# Mutating a nanobody against a bacterial CHRD domain-containing protein

The site on this CHRD domain-containing protein, from a Chitinophagaceae bacterium, mixes valine, leucine and isoleucine side chains with charges of both signs. A binder must cover the nonpolar patches without stranding the neighboring polar groups away from water. Here the binder is a 117-residue nanobody. All structures and binding effects are computed rather than measured, so they may be mistaken.

Target sequence: MSSRLFTPFNIFKSGVIRVLAFASISLSMATGCSKDDQLTLRNEEFPITAVAGSGVSGTVFIAENLDSTFTITVKLNSTVKDTVHIMNIYNSGQSGNADISVKLVDIIGTGSAAIGETKNITQIIQNTGNYESVNYDEVLRNSKTLKVFYSKNQPDSLIAMATVGR

Starting nanobody: QVQLQESGGGLVQAGGSLRLSCAASGSISSFDRIGWYRQAPGKQRELVAVITEGQIYDADSVKGRFTISRDNAKNTVYLQMDSLRPEDTAVYYCNAGYVGGIYADYWGQGTQVTVSS

Computed backbone of the complex, before any changes:
């Protein structure tokens, strides 16, 4: 049975490209679907906006891995020189330790753009510091807040944030 | 529980060299980040150098003079300090952190470095 759903909805042309992007985000890595359930790796991006005129902004990228773990990549367009930026995703708008959903790798502030990649995440931190197994769908299930702080020496100084999830 | 212990501090003349060591009671290959900070009397503690899996960063005040490195087999991180200046006089602290599994942020007790003119 080789006749697959094929919808050439973009085939019609009148000398102008009038294809509208769909709202859904999908990542396909399929190159030959020899196996049923050939994995389609999913990802989503969310903007990181500067707080209090910090000038630190960027993008957070959440990607599903082949082994059902997920990776969170933070790209900052600029950083504060000679700092170590602490980053966390919180279950709500609160910033207490008990509210942390995902602890992210620190970003070394060089004054330039930087990337921090937290790979192969399988667990989040729940109430009072208990771990819970989590997957790509669960990390996105509820809206969460990513927060970027000025430095490890001044961990209460928020410089950037994002709303992450659906 | 991981403990960090600094050693190698001391008194040295300007232009001299010291090598600081930070010995860990656990495997340092599990840390996402290991760094050196320093605090001079009356000043805030400041970043000196940091090493991660993919990056080494030296603060501008020490760039070209200090080199951070690690030896995973010995569970030790080093700070080679060359061309020392009196303004490098401080207590030097080792700091390390995990990410991914259990988050933990560890500090050593510090080692004194004194650079005489």
């Amino acid at each position: 049975m080789s006749s697959r759903l094929f919808t050439p909805f973009n085939i019609f042309k009148s000398g102008v490209i009038r294809v509208l992007a769909f709202a859904s985000i999908s990542l396909s890595m399929a190159t030959g679907c020899s196996k049923d359930d050939q994995l389609t790796l999913r990802n989503e991006e969310f903007p990181i906006t500067a707080v209090a005129g910090s000038g630190v902004s960027g993008t957070v990228f959440i990607a599903e891995n082949l082994d059902s773990t997920f990776t969170i990549t933070v790209k900052l367009n600029s950083t504060v020189k000679d700092t170590v930026h602490i980053m966390n995703i919180y279950n709500s708008g609160q910033s207490g330790n008990a509210d942390i959903s995902v602890k992210l790798v620190d970003i070394i502030g060089t004054g330039s753009a930087a990337i921090g990649e937290t790979k192969n995440i399988t667990q989040i931190i729940q109430n009072t510091g208990n771990y819970e197994s989590v997957n790509y769908d669960e990390v996105l299930r509820n809206s969460k807040t990513l927060k970027v702080f000025y430095s490890k020496n001044q961990p209460d100084s928020l410089i950037a944030m994002a709303t992450v999830g659906r | 529980q991981v403990q960090l212990q600094e050693s190698g501090g001391g008194l040295v003349q300007a232009g001299g060299s010291l090598r600081l060591s930070c010995a860990a009671s656990g495997s340092i290959s599990s840390f996402d980040r290991i760094g050196w900070y320093r605090q001079a009397p009356g000043k805030q503690r400041e970043l000196v150098a940091v090493i991660t899996e993919g990056q080494i960063y030296d603060a501008d005040s020490v760039k070209g003079r200090f080199t951070i490195s690690r030896d995973n087999a010995k569970n030790t991180v080093y700070l080679q300090m060359d061309s020392l200046r009196p303004e490098d006089t401080a207590v030097y602290y080792c700091n390390a952190g995990y990410v991914g599994g259990i988050y933990a942020d560890y500090w050593g007790q510090g080692t004194q470095v004194t650079v005489s003119s």

Residues are numbered sequentially along each chain, not by an antibody scheme. Mutations are always in the binder. Each mutant is built from and compared with the reference, the best design up to that point.

## 1. G101V

Binder G101, in CDR3, has no persistent contact with the target. With valine there, predicted affinity rises, and G101V enters the reference. The valine only grazes target Q123, but the binder repositions and its framework R45 adds hydrogen bonding and packing with target N153. The benefit may be indirect, perhaps from restraining a flexible loop.

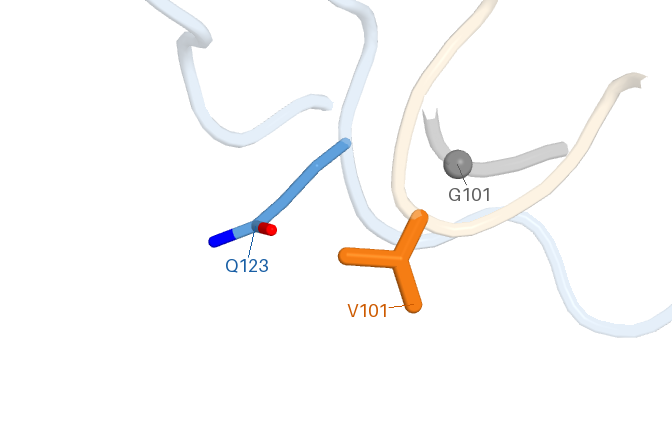
G101V near target Q123, with the old side chain gray, the new one orange and target residues blue. These views use one predicted model apiece and draw its polar contacts as dashes; the description keeps to bonds found in a majority of the models.

## 2. Y57K

In CDR2, binder Y57 hydrogen bonds to the side chain and backbone of target D82 and rests against D82, I108 and T110. The lysine mutant shows a large predicted loss, and the complex cannot be modelled reliably. Lysine could pair with aspartate, but probably cannot replace a ring that covers nonpolar surface while positioning a hydroxyl.

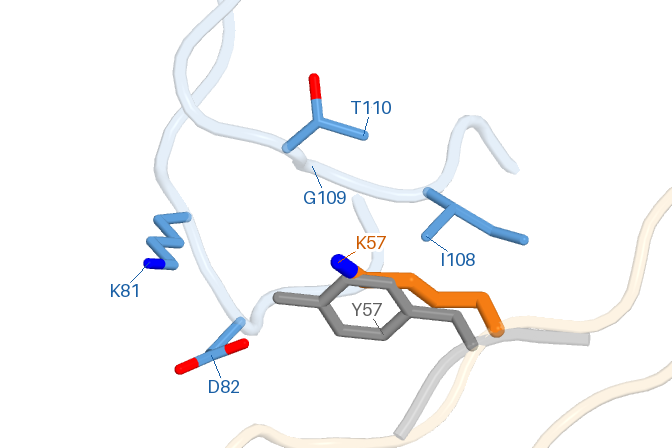
Y57K with target K81, D82, I108, G109 and T110.

## 3. G97Y

Binder G97, in CDR3, makes no regular target contact. Tyrosine leaves predicted binding essentially unchanged and is not retained. It lies against target V105 and D106 and hydrogen bonds to D106 and the L104 backbone. However, the binder shifts and its Q44 loses a hydrogen bond to target Q154, which may offset the additions.

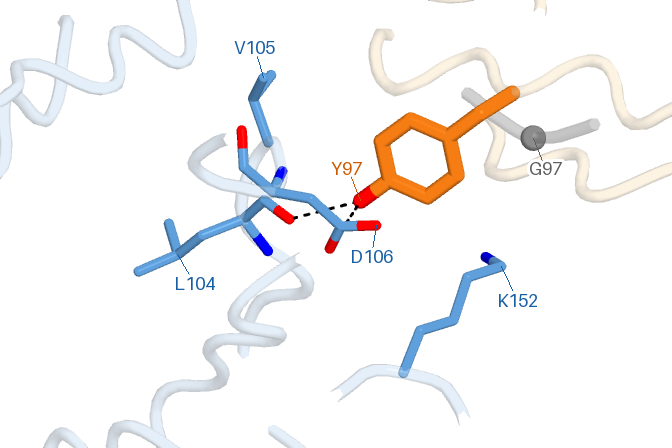
G97Y with target L104, V105, D106 and K152.

## 4. Y57A and N95F

This mutant removes the binder Y57 ring from target D82, I108 and T110, and enlarges CDR3 residue N95, which brushes target K152. Predicted affinity falls sharply, and no dependable binding arrangement emerges. Losing the tyrosine is a plausible cause, given Y57K, although N95F may contribute.

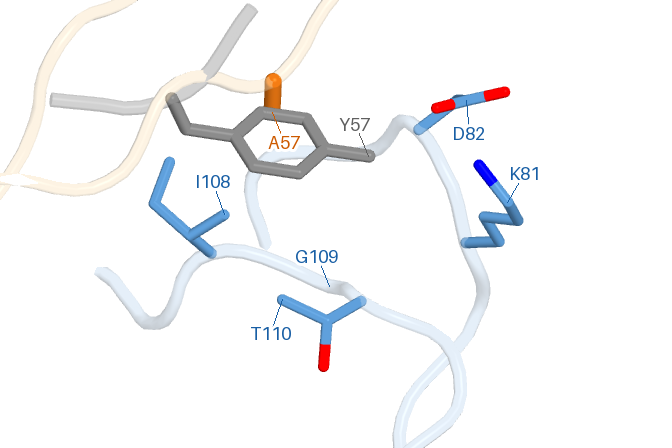
Y57A with target K81, D82, I108, G109 and T110.

## 5. V99I and Y103H

In CDR3, binder V99 contacts target L104 and V105, while binder Y103 lies along target K103. The calculation disfavors this pair of mutations, and both are dropped. I99 keeps only V105, H103 scarcely reaches K103, and the displaced binder loses the R45 contacts with target N153 gained in mutant 1. Thinner packing may explain the result, but neither mutation can be singled out.

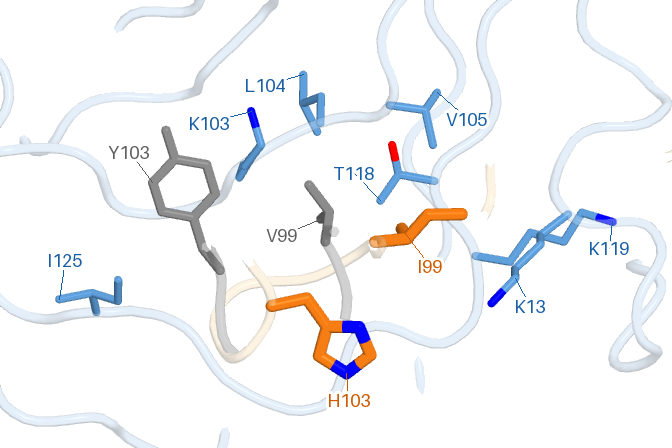
V99I and Y103H near target K103, L104, V105 and I125.

## 6. V50Y and Y57F

Binder V50, in CDR2, touches target I108, and binder Y57 both covers I108 and hydrogen bonds to target D82. Mutating them together gives a large predicted loss, with the binder's placement left uncertain. Phenylalanine lacks the hydroxyl available to D82, and tyrosine at 50 may crowd the interface. Either could be responsible.

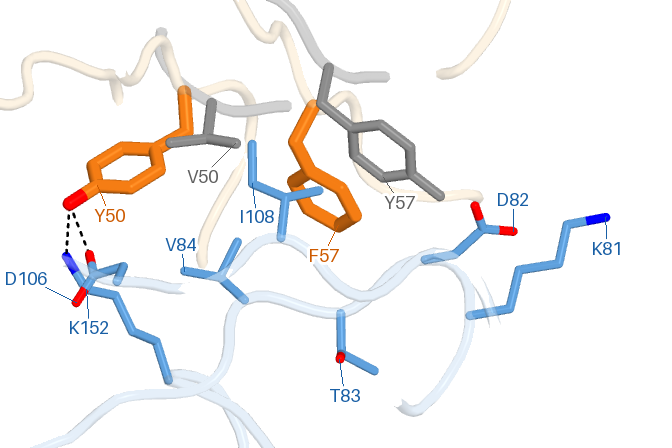
V50Y and Y57F near target D82, V84, D106 and I108.

## 7. V99A

Binder V99 sits against target L104 and V105. Trimming it to alanine produces a large predicted gain, and V99A joins the reference.

A99 keeps both neighbors and adds target K103, with which binder G100 now forms a backbone-to-backbone hydrogen bond. Binder V101 also reaches target I124, and binder D32 meets target V105, although framework contacts with target N153 and Q154 diminish. In this background, alanine appears to let CDR3 settle against the target strand.

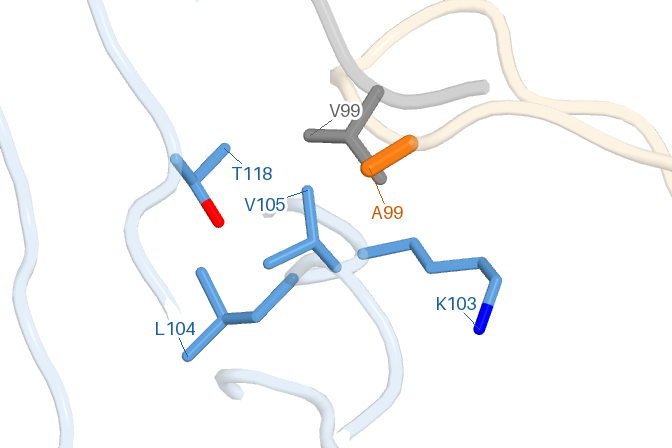
V99A with target K103, L104, V105 and T118.

## 8. R33T and E53D

Binder R33, in CDR1, forms a salt bridge with target D106 but also presses against the like-charged target K152. Binder E53, in CDR2, has no stable contact. Predicted binding is improved, and both mutations are carried forward.

T33 hydrogen bonds to D106 and still touches K152, while D53 just reaches target V105. Binder Y37, Q44 and R45 gain contacts with target N153 or Q154, and binder D32 loses its packing with V105. Relief of charge repulsion is a reasonable explanation, though the two mutations are not separated.

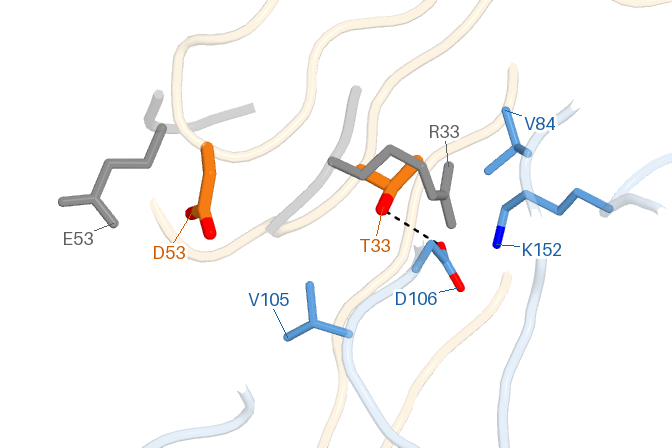
R33T and E53D with target V84, V105, D106 and K152.

## 9. V101L and I102L

Binder V101 now contacts target Q123, I124, I125 and Y131, and binder I102 leans on Y131. Placing leucine at both positions makes no appreciable difference to predicted affinity, so the reference stands. The leucines touch the same residues, suggesting that this patch is tolerant of side-chain shape.

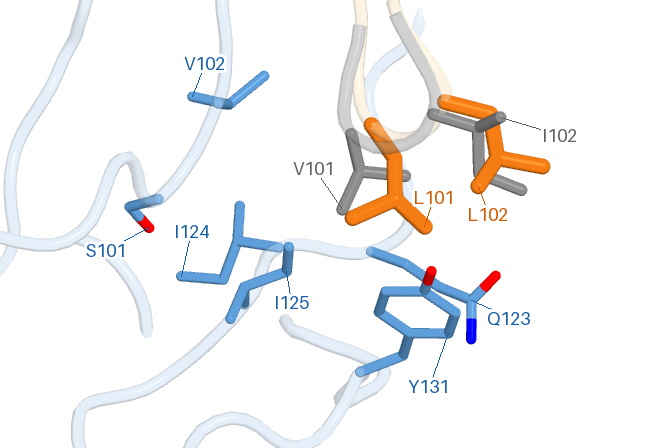
V101L and I102L near target Q123, I124, I125 and Y131.

## 10. V101T and I102Y

Hydroxyl-bearing side chains replace binder V101, which faces target Q123 to I125 and Y131, and binder I102, which touches Y131. The calculation is indifferent, and neither is kept. Packing persists, with new hydrogen bonds from T101 to the target Q123 backbone and from Y102 to Q123. These bonds may only repay the cost of displacing water.

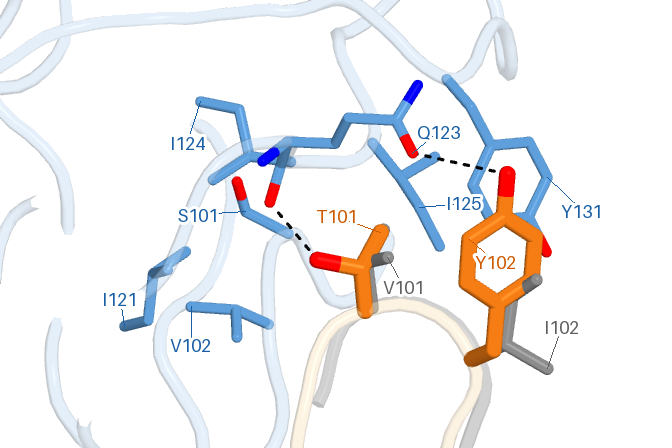
V101T and I102Y near target Q123, I124, I125 and Y131.

## 11. G97Y

Binder G97 still lacks a consistent contact in the current reference. This time tyrosine reduces predicted binding, and glycine stays. Y97 hydrogen bonds to the target L104 backbone and touches L104 and D106, but binder A99 loses target K103 and binder Y103 loses target I100. Despite small additions elsewhere, the ring seems to disturb a CDR3 arrangement that has changed since mutant 3.

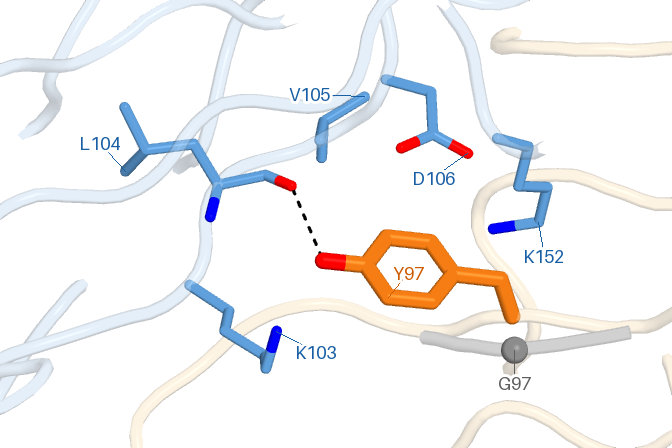
G97Y with target K103, L104, V105, D106 and K152.

## 12. D32K and Y103F

Binder D32, in CDR1, skims target V105, and binder Y103 contacts target I100 and K103. Predicted binding is about unchanged, and the pair is set aside. K32 remains peripheral. F103 extends its packing to target V102 and I125, but binder A99 loses target K103 and L104, so contacts seem mainly to be redistributed.

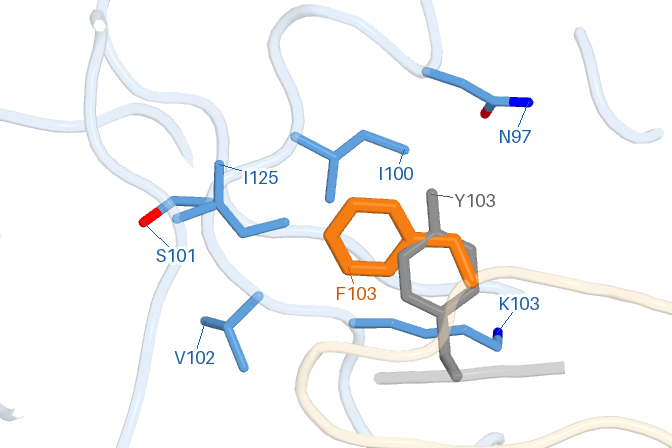
Y103F near target I100, V102, K103 and I125.

## 13. V101G

This mutation restores the original glycine in place of binder V101, which touches target Q123, I124, I125 and Y131. Predicted affinity holds roughly level, and the reference keeps valine. G101 makes only faint contacts across the patch. The advantage seen in mutant 1 apparently depends on background, perhaps because the G100 backbone hydrogen bond now helps position the loop.

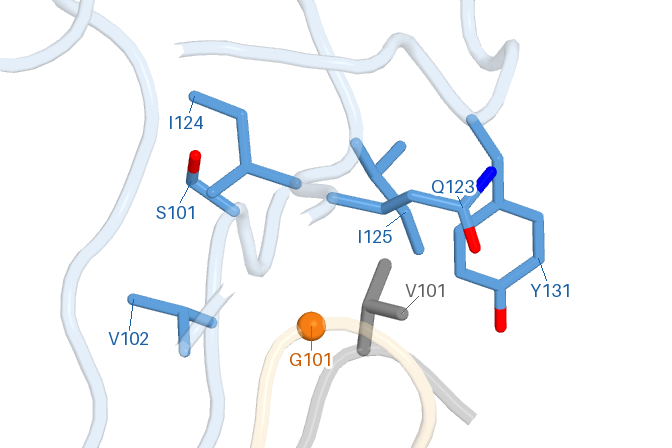
V101G near target Q123, I124, I125 and Y131.

## 14. V50K

Binder V50 lies against target V84 and I108. Lysine is strongly disfavored by the calculation, which finds no trustworthy arrangement for the complex. Placing a long, charged side chain against these nonpolar residues is probably costly. Together with mutant 6, this suggests a position suited to a compact hydrophobic residue.

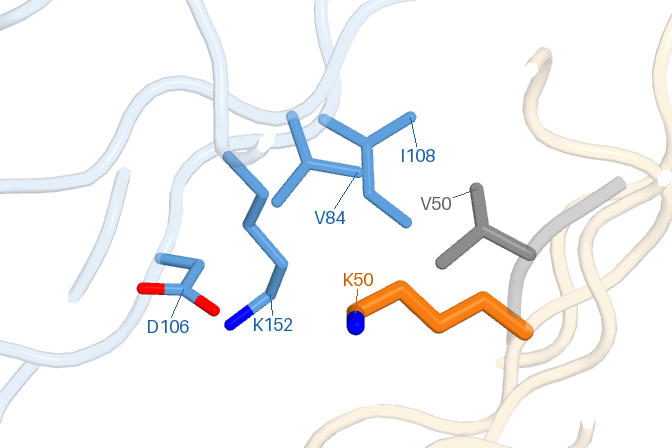
V50K with target V84, D106, I108 and K152.

## 15. A59V

Binder A59, in CDR2, touches target D82. Valine brings neither a predicted gain nor a loss and is not adopted. It keeps the D82 contact, while binder Y57 gains a hydrogen bond to target K81 and binder R45 loses packing with target N153. The position seems to accept extra bulk without benefiting.

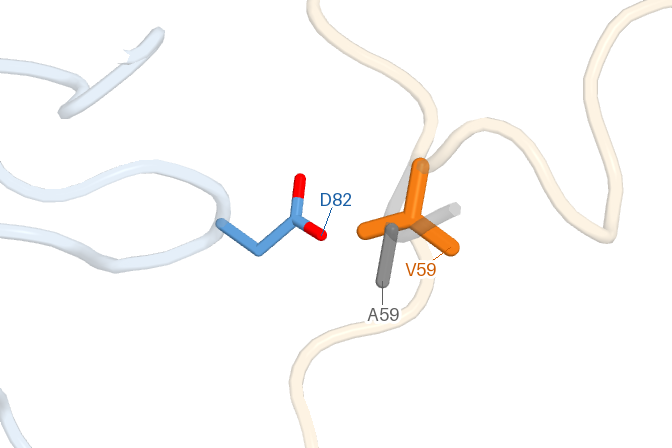
A59V beside target D82.

## 16. G100Y

Binder G100 engages target K103 through a hydrogen bond between backbones. With tyrosine, predicted binding stays much the same, and glycine is retained. The backbone bond survives, and Y100 adds packing with target I121 and hydrogen bonds to T122 and Q123. The binder moves, however, and its A99 loses target K103 and L104, possibly cancelling the benefit.

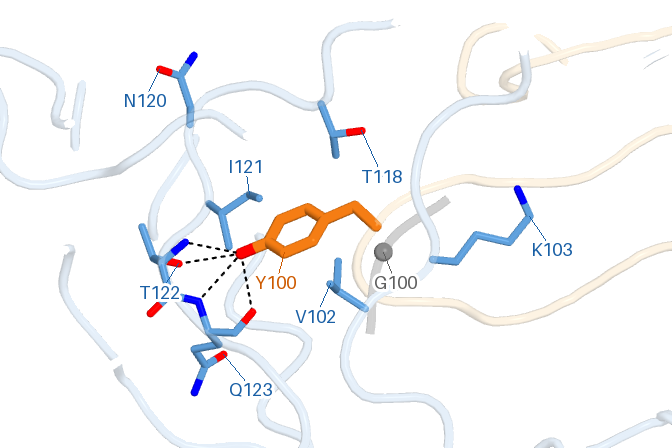
G100Y near target K103, I121, T122 and Q123, with the old binder superimposed on the new pose.

## 17. A99I and I102N

Binder A99 contacts target K103, L104 and V105, and binder I102 rests on target Y131. The double mutant gives a predicted gain and becomes the reference.

I99 keeps the same neighbors, and N102 hydrogen bonds to Y131. Binder D32 gains packing with target V105 and a hydrogen bond to the D106 backbone, despite the nearby like charge, while binder T52 and N95 lose some packing. Neither mutation can be credited alone. Isoleucine at 99 also appears in the disfavored mutant 5, so its value probably depends on the surrounding residues, and smaller is not simply better.

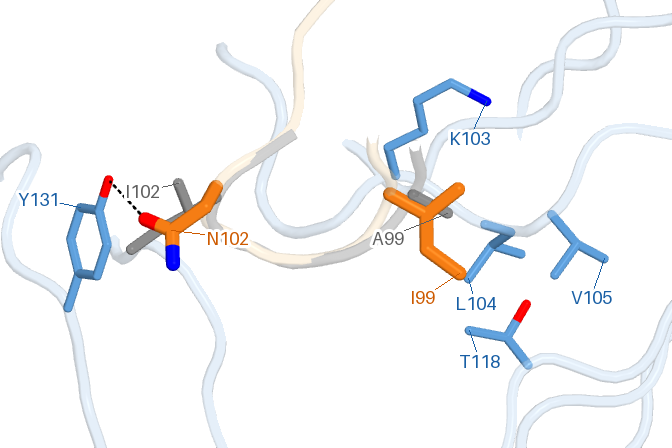
A99I and I102N with target K103, L104, V105, T118 and Y131.

## Final design

Mutant 17 is the best design overall, carrying R33T, E53D, V99I, G101V and I102N relative to the start. Its predicted gain over the starting nanobody is large, and its interface is modelled with confidence.

Final nanobody: QVQLQESGGGLVQAGGSLRLSCAASGSISSFDTIGWYRQAPGKQRELVAVITDGQIYDADSVKGRFTISRDNAKNTVYLQMDSLRPEDTAVYYCNAGYIGVNYADYWGQGTQVTVSS

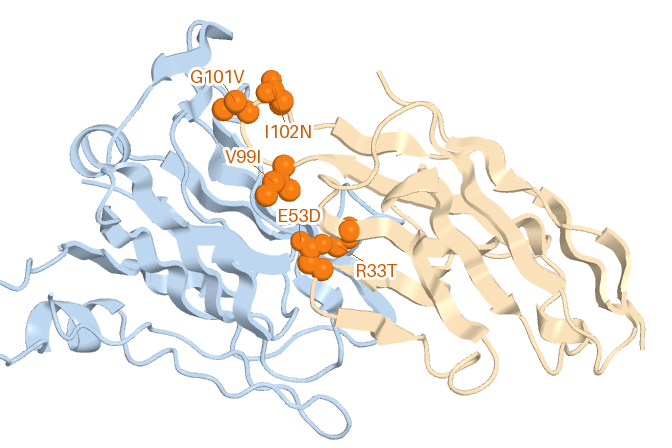
The final complex, with the target pale blue, the binder pale orange and side chains that differ from the start as orange spheres.

## What the predictions favor at this site

Against target D82, V84, I108 and T110, the predictions favor tyrosine at binder position 57 and a compact hydrophobic residue at 50. Every mutant altering either shows a large predicted loss, including lysine alone at each.

Along target K103 to V105, they favor a CDR3 that makes a backbone hydrogen bond from binder position 100, with alanine or isoleucine at 99 depending on context. An aromatic ring at binder 103, tyrosine or phenylalanine, suits target I100 and K103. Binder positions 101 and 102 are more permissive, and the best design presents valine and asparagine to the patch around target Y131.

Between target D106 and K152, a small neutral hydrogen-bonding residue at binder 33 appears preferable to arginine, although that change is only examined alongside E53D. The final model also keeps salt bridges from binder D60 to target K81 and from binder D105 to target K152, with framework Y37, Q44, R45 and W107 against the target's K152 to Q154 loop. These positions are untested by mutation.

The predictions argue against charge at binder position 50, removal of Y57, and bulk at 97 once CDR3 lies against the strand. New contacts bring little predicted benefit when they displace existing ones.